# Tuning a minibinder against an ArsR/SmtB family transcription factor

The starting design is a 63-residue, three-helix minibinder that lays its first helix and the following loop against an ArsR/SmtB family transcription factor from Pseudomonadota.

Target sequence: MSDVHSNLEDVSRFFRALADEGRLQLLMLLENGEKSVTELTELSGEKMVNVSARLRELLYHRLVMRRRQGRKMIYSLADNHVADIIRNACEHINEDH

Starting binder: MSPQQQYFVDLAKLMHEPSFEETAKLIGEEAAKQGLSPEAFEEVRERIKEIFEQVDREDAAAQ

On binder helix 1, Tyr7, Asp10, Leu11 and Leu14 face the target helix carrying Ser52, Ala53 and Arg56. The binder loop from Met15 to Pro18 spans the surface between target Met48 and Arg71. Helix 2 reaches target Met48 and Val49, while acidic residues on helix 3 form salt bridges with target Arg68 and Arg71. All structures and binding effects here come from a computer model, with nothing measured.

## 1. p.Lys33Ile

Binder Lys33, on helix 2, sits near the similarly charged target Lys47. With isoleucine here, computed binding holds about level, and the starting design remains the running best. Ile33 only grazes Lys47. The repulsion probably costs little, since flexible lysines can move apart.

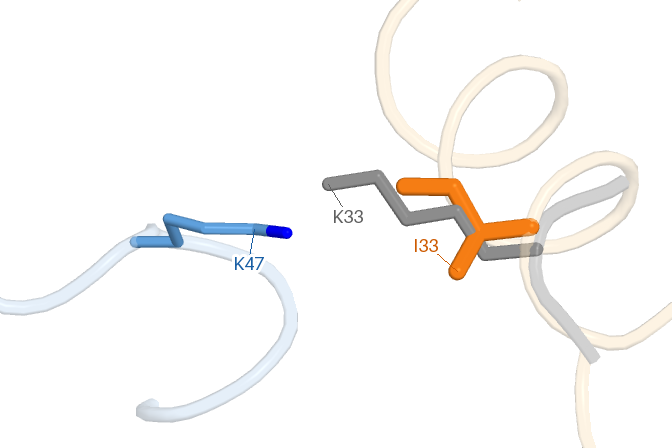
Close-up of p.Lys33Ile, with the old side chain in gray, the new one in orange and target Lys47 in blue. In every panel, a dashed line is a polar contact in that particular model; the text counts only contacts that most of the models share.

## 2. p.Met15Leu

Leucine replaces binder Met15, a loop residue resting against target Met48, Val49 and Ser52. Computed binding goes down, so methionine stays. The variant cannot be placed reliably, leaving its contacts unknown. Leucine is also hydrophobic, which suggests that this patch suits methionine's longer, unbranched shape.

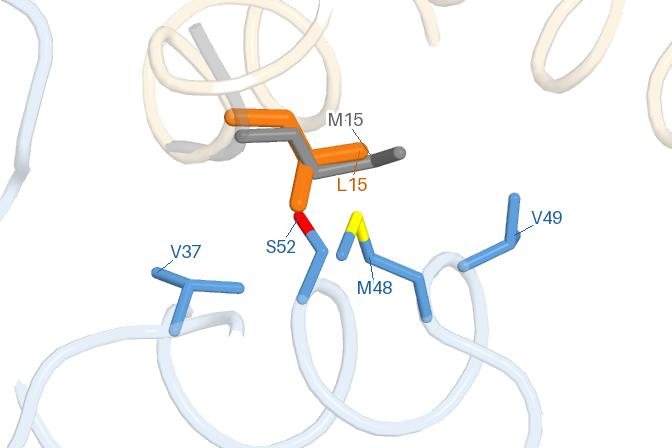
The p.Met15Leu substitution beside target Val37, Met48, Val49 and Ser52.

## 3. p.Met15Arg

The same binder methionine, lying on target Met48, Val49 and Ser52, now becomes arginine. This sends computed binding far down, and the substitution is dropped. Again the model finds no trustworthy arrangement. Arginine has length and flexibility, but its charge is probably costly to bury on a largely nonpolar patch.

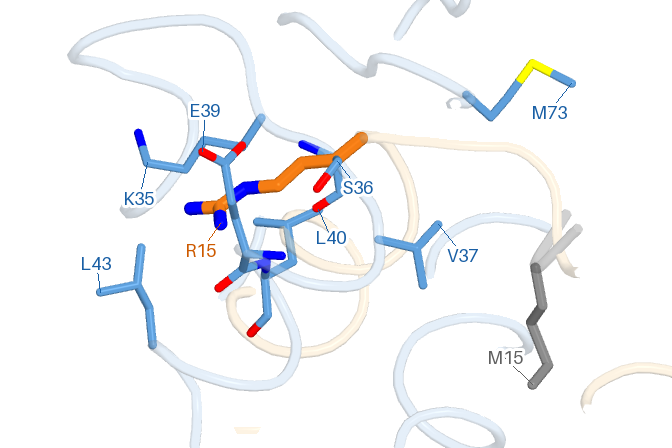
The p.Met15Arg variant laid onto the earlier design's pose, with target residues including Ser36, Val37, Glu39 and Met73.

## 4. p.His16Thr

Binder His16, in the loop, leans on target Met73 and hydrogen bonds to target Arg71 through its own backbone. With threonine in its place, computed binding goes up, and this variant becomes the running best.

Thr16 hydrogen bonds to target Arg68 and to the backbone of Arg71, so its short hydroxyl-bearing side chain may be well placed to anchor the loop. Binder Val55 also gains contact with Arg71. The improvement comes even though binder Leu11 and Leu14 lose their backbone hydrogen bonds to target Ser52 and Tyr75, respectively, and Leu14 loses contact with target Arg66.

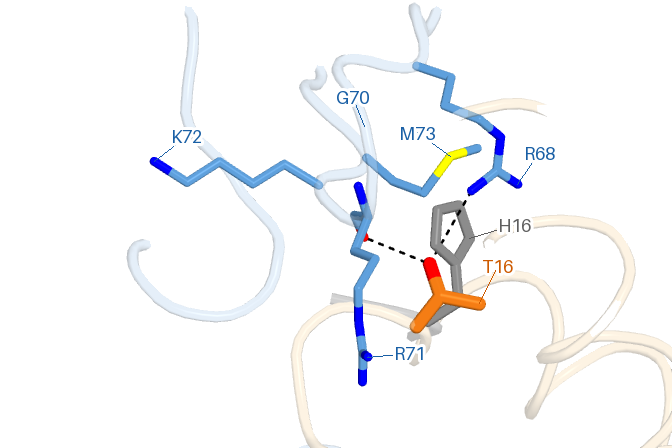
The p.His16Thr substitution among target Arg68, Gly70, Arg71, Lys72 and Met73.

## 5. p.Glu30Met

On helix 2, binder Glu30 lies against target Val49, and here it becomes methionine. Computed binding goes down sharply, so glutamate is retained. The variant's placement is too uncertain to read contacts from. The old contact doesn't explain the result, since methionine would seem a natural neighbor for valine. Glutamate's charge may matter on this basic face of the target.

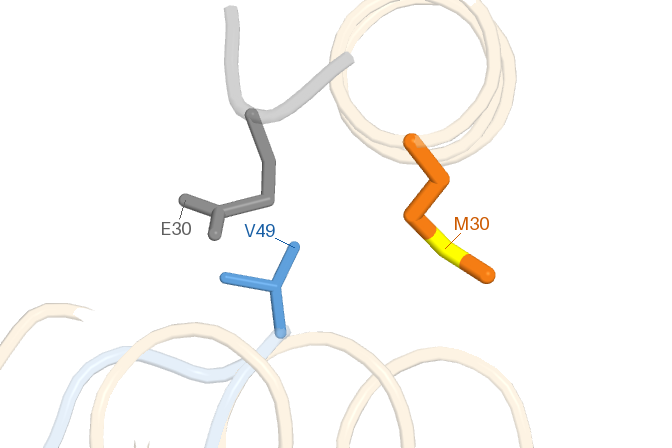
The p.Glu30Met variant superimposed on the earlier design's pose, next to target Val49.

## 6. p.Lys13Ala

Alanine replaces binder Lys13, a helix 1 residue that only brushes target Arg68 and Met73. Computed binding goes up, and Ala13 joins Thr16 in the running best.

Ala13 itself has just a faint contact with Met73. Nearby, binder Leu11 and Leu14 recover their backbone hydrogen bonds to target Ser52 and Tyr75. Leu14 also regains target Arg66 while losing contact with Ser52 and Leu55. The benefit is probably indirect: alanine favors helices, and the substitution removes a positive charge near Arg68.

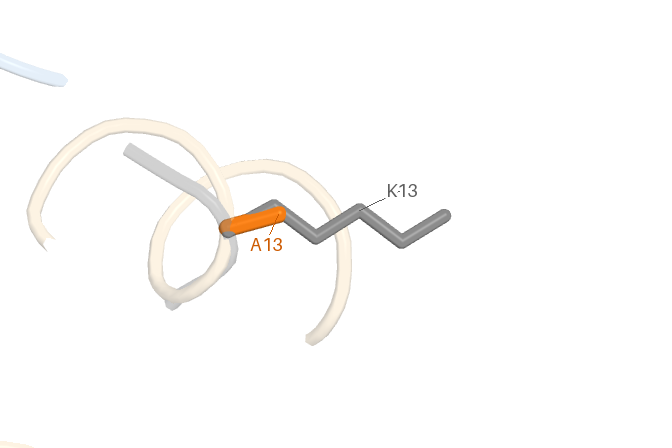
Close-up of p.Lys13Ala, with no target residue near enough to be drawn.

## 7. p.Glu17Lys

Binder Glu17, in the loop, hydrogen bonds to target Thr38, rests on Lys72 and uses its backbone to bond with Arg71. Switching it to lysine takes computed binding far down, and the running best is unchanged. No dependable bound structure emerges. A likely cause is that lysine cannot accept a side-chain hydrogen bond from Thr38, and it also brings positive charge toward Arg71 and Lys72.

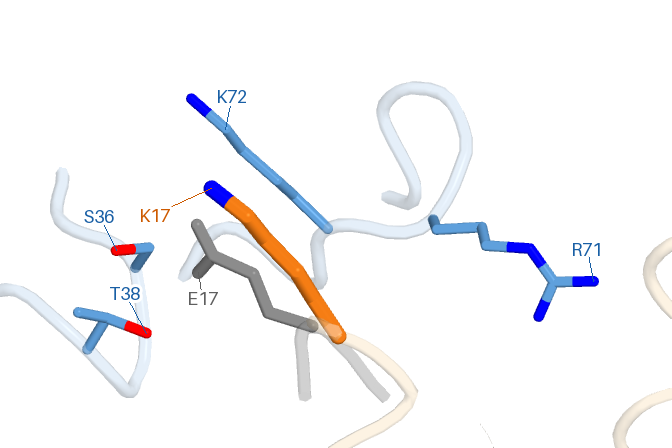
The p.Glu17Lys substitution with target Ser36, Thr38, Arg71 and Lys72.

## 8. p.Leu14Trp

At the end of helix 1, binder Leu14 touches target Arg56, Leu59 and Arg66, and its backbone hydrogen bonds to Tyr75. When it becomes tryptophan, computed binding goes down by a wide margin, so the variant is set aside.

Trp14 keeps those side-chain neighbors and lies against Tyr75, but without the hydrogen bond. Binder Tyr7 loses target Arg56, while binder Glu17 gains a bond to the backbone of target Thr38. The large ring may crowd the site and disturb how helix 1 sits.

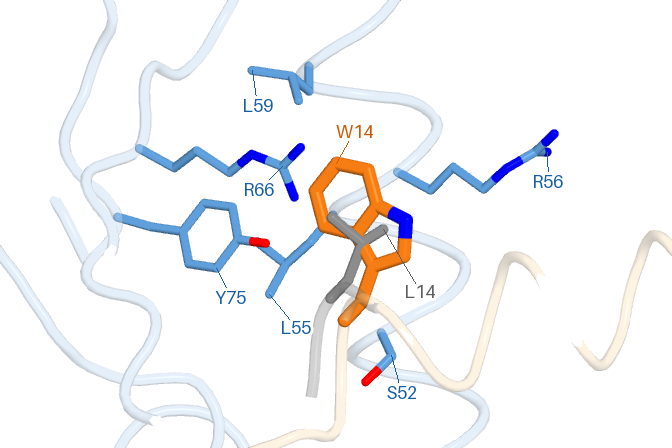
The p.Leu14Trp substitution amid target Ser52, Leu55, Arg56, Leu59, Arg66 and Tyr75.

## 9. p.Glu17Arg

Arginine takes the place of binder Glu17, the partner of target Thr38, Arg71 and Lys72. Computed binding goes steeply down, and glutamate stays. The model cannot settle on a placement for this variant. Like lysine, arginine presumably gives up the hydrogen-bond acceptor and adds charge repulsion.

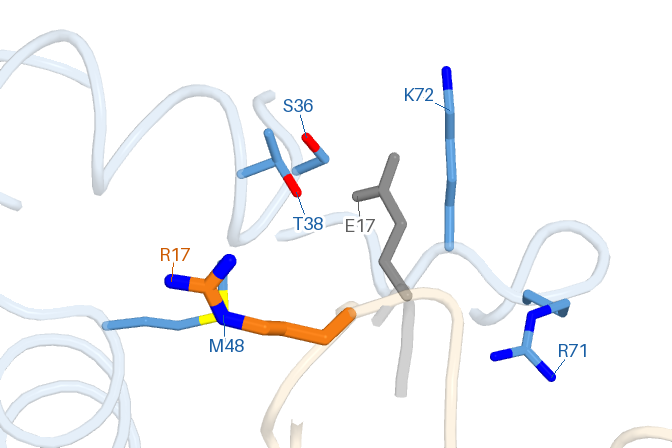
The p.Glu17Arg variant overlaid on the earlier design's pose, with target Ser36, Thr38, Met48, Arg71 and Lys72.

## 10. p.Thr16Gln

In the running best, binder Thr16 bonds to the backbone of target Arg71, and its own backbone bonds to that arginine too. Glutamine here brings computed binding down and is not carried forward.

Gln16 hydrogen bonds to the Arg71 side chain and lies against Arg71 and target Met73. Its link to the target backbone is gone, as is the backbone hydrogen bond from binder Pro18 to Arg71. Glutamine may be too long to reproduce threonine's close fit.

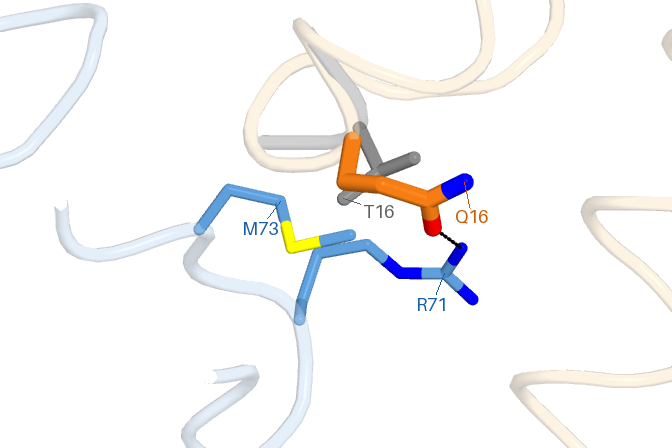
The p.Thr16Gln substitution next to target Arg71 and Met73.

## 11. p.Val55Trp

This variant puts tryptophan at binder Val55, which sits on helix 3 against target Arg68 and Arg71. Computed binding goes down, so valine is kept.

Trp55 retains Arg68 but trades Arg71 for target Met73. Elsewhere, binder Thr16 meets Met73, binder Phe52 meets Arg71, and binder Glu17 bonds to the backbone of target Thr38. These added contacts don't explain the decline, though the ring may be awkward to accommodate beside the arginines.

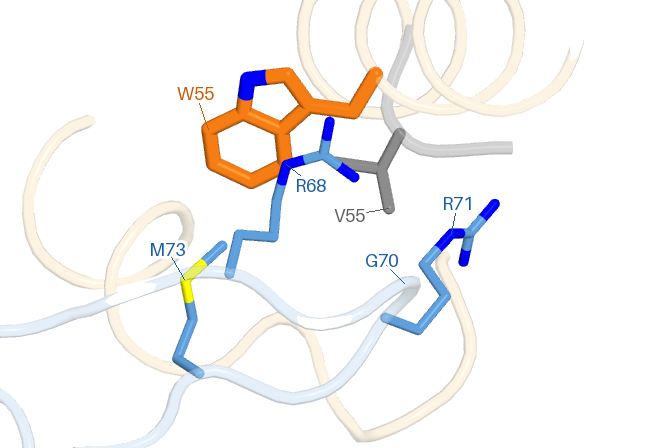
The p.Val55Trp substitution with target Arg68, Gly70, Arg71 and Met73.

## 12. p.Thr16His

Binder Thr16, hydrogen bonded to target Arg71, returns to the original histidine, this time with Ala13 present. The reversal moves computed binding down, and threonine remains.

His16 keeps a bond from its own backbone to Arg71 and rests on target Met73, but its side chain makes no bond to the Arg71 backbone. Binder Val55 also loses Arg71. Histidine and glutamine both lack that link to the target backbone, making it a plausible source of threonine's advantage.

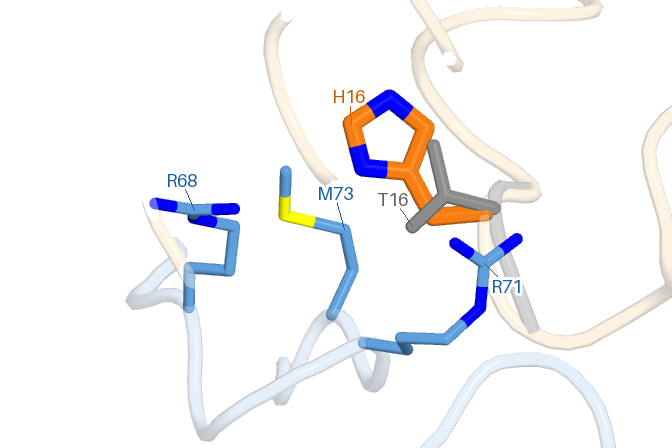
The p.Thr16His substitution beside target Arg68, Arg71 and Met73.

## 13. p.Glu17Trp

Tryptophan replaces binder Glu17, which bonds to target Thr38 and Arg71 and lies along Lys72. Computed binding goes down heavily, leaving the running best as it is.

Trp17 rests against Arg71 and Lys72 without glutamate's hydrogen bonds. Binder Pro18 loses both target Met48 and its bond to Arg71, although binder Leu14 gains packing against target Tyr75. Since a neutral replacement also fares badly, added positive charge is unlikely to be the whole story at position 17. Losing the carboxylate is common to all three variants.

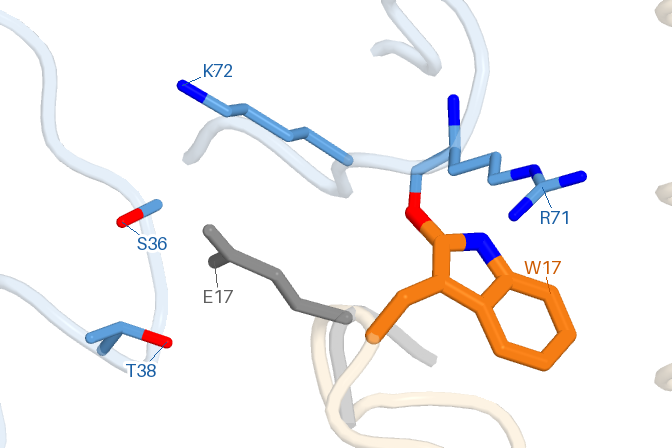
The p.Glu17Trp substitution near target Ser36, Thr38, Arg71 and Lys72.

## 14. p.Leu14Asn

Binder Leu14, which contacts target Arg56, Leu59 and Arg66 and bonds through its backbone to Tyr75, becomes asparagine. Computed binding goes up, and Asn14 enters the running best.

Asn14 hydrogen bonds to target Ser52, Arg66 and Tyr75 and nestles against Val37 and Tyr75. Target Arg68 gains hydrogen bonds with binder Thr16 and the Ala13 backbone, while losing its salt bridge to binder Glu58. Asparagine is close to leucine in size, but its amide can both donate and accept hydrogen bonds. It probably satisfies polar groups that leucine and tryptophan mostly just cover.

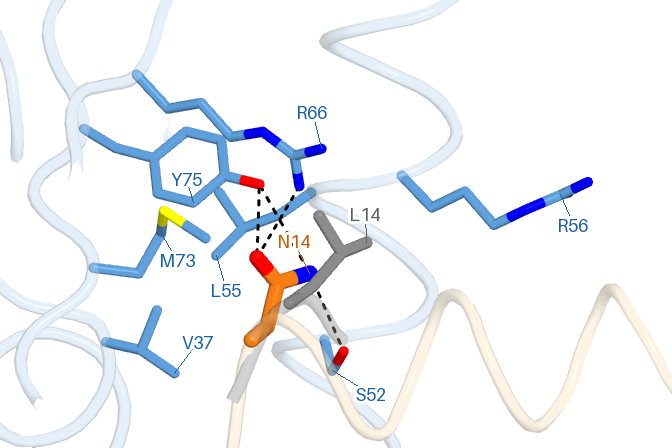
The p.Leu14Asn substitution with target residues including Val37, Ser52, Arg66 and Tyr75.

## 15. p.Ile27Val

Binder Ile27, on helix 2, makes only glancing contact with target Val49. Shortening it to valine leaves computed binding essentially unchanged, and isoleucine stays. Val27 has no consistent contact with the target, suggesting that this position contributes little directly.

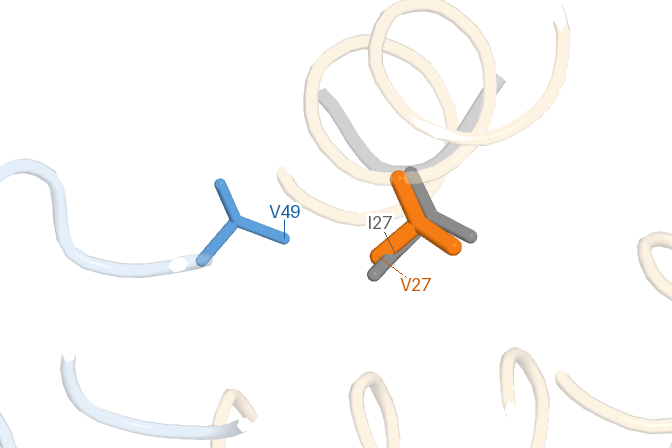
The p.Ile27Val substitution near target Val49.

## 16. p.Val55Ile

Isoleucine replaces binder Val55 against target Arg68 and Arg71. Computed binding stays about where it was, so the running best keeps valine.

Ile55 touches both arginines and adds target Gly70. Binder Asn14 and Glu17 gain packing against target Ser52 and Arg71, respectively, while binder Pro18 loses its backbone bond to Arg71. The site seems to have room for an extra carbon without rewarding it.

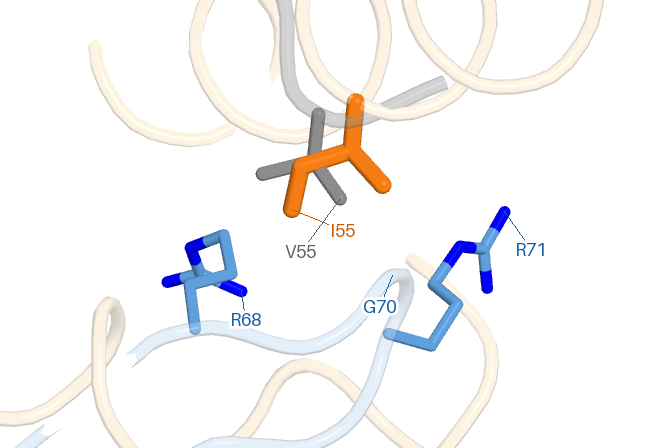
The p.Val55Ile substitution with target Arg68, Gly70 and Arg71.

## The final design

The overall best is variant 14, which combines p.Lys13Ala, p.Leu14Asn and p.His16Thr. Its computed binding is far above that of the starting design, and its interface is predicted with confidence.

Final binder: MSPQQQYFVDLAANMTEPSFEETAKLIGEEAAKQGLSPEAFEEVRERIKEIFEQVDREDAAAQ

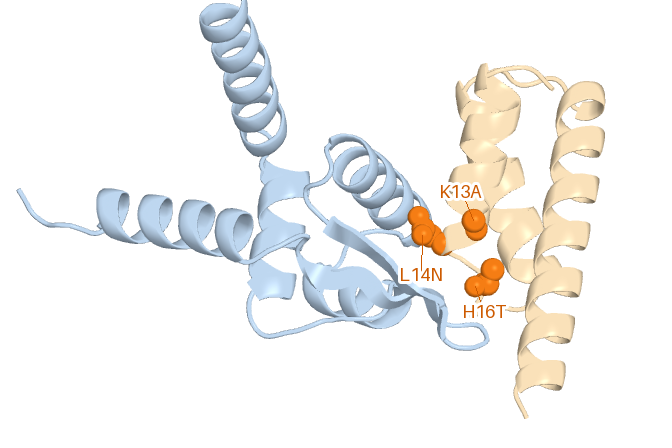
The whole final complex, with the target in pale blue, the binder in pale orange and the side chains that differ from the start as orange spheres.

## What this target wants from a binder

The predictions favor an interface centered on the end of binder helix 1 and the adjoining loop. They prefer alanine to lysine at position 13, and a compact amide at 14 that can bond to target Ser52, Arg66 and Tyr75. In the loop, they favor methionine at 15 against target Met48 and Val49, threonine at 16 reaching the backbone of target Arg71, and glutamate at 17 bonded to target Thr38.

Farther out, the predictions support keeping binder Glu30 and a modest branched side chain, valine or isoleucine, at 55. Binder Tyr7, Asp10, Leu11, Pro18 and Asp56 contact the target in both the starting and final models, but their importance is untested. Positions 27 and 33 each tolerate the one substitution tried.

For predicted binding, the things to avoid are tryptophan at 14, 17 or 55, positive charge at 15 or 17, and the larger histidine or glutamine at 16. Even plausible hydrophobic choices, leucine at 15 and methionine at 30, bring computed binding down.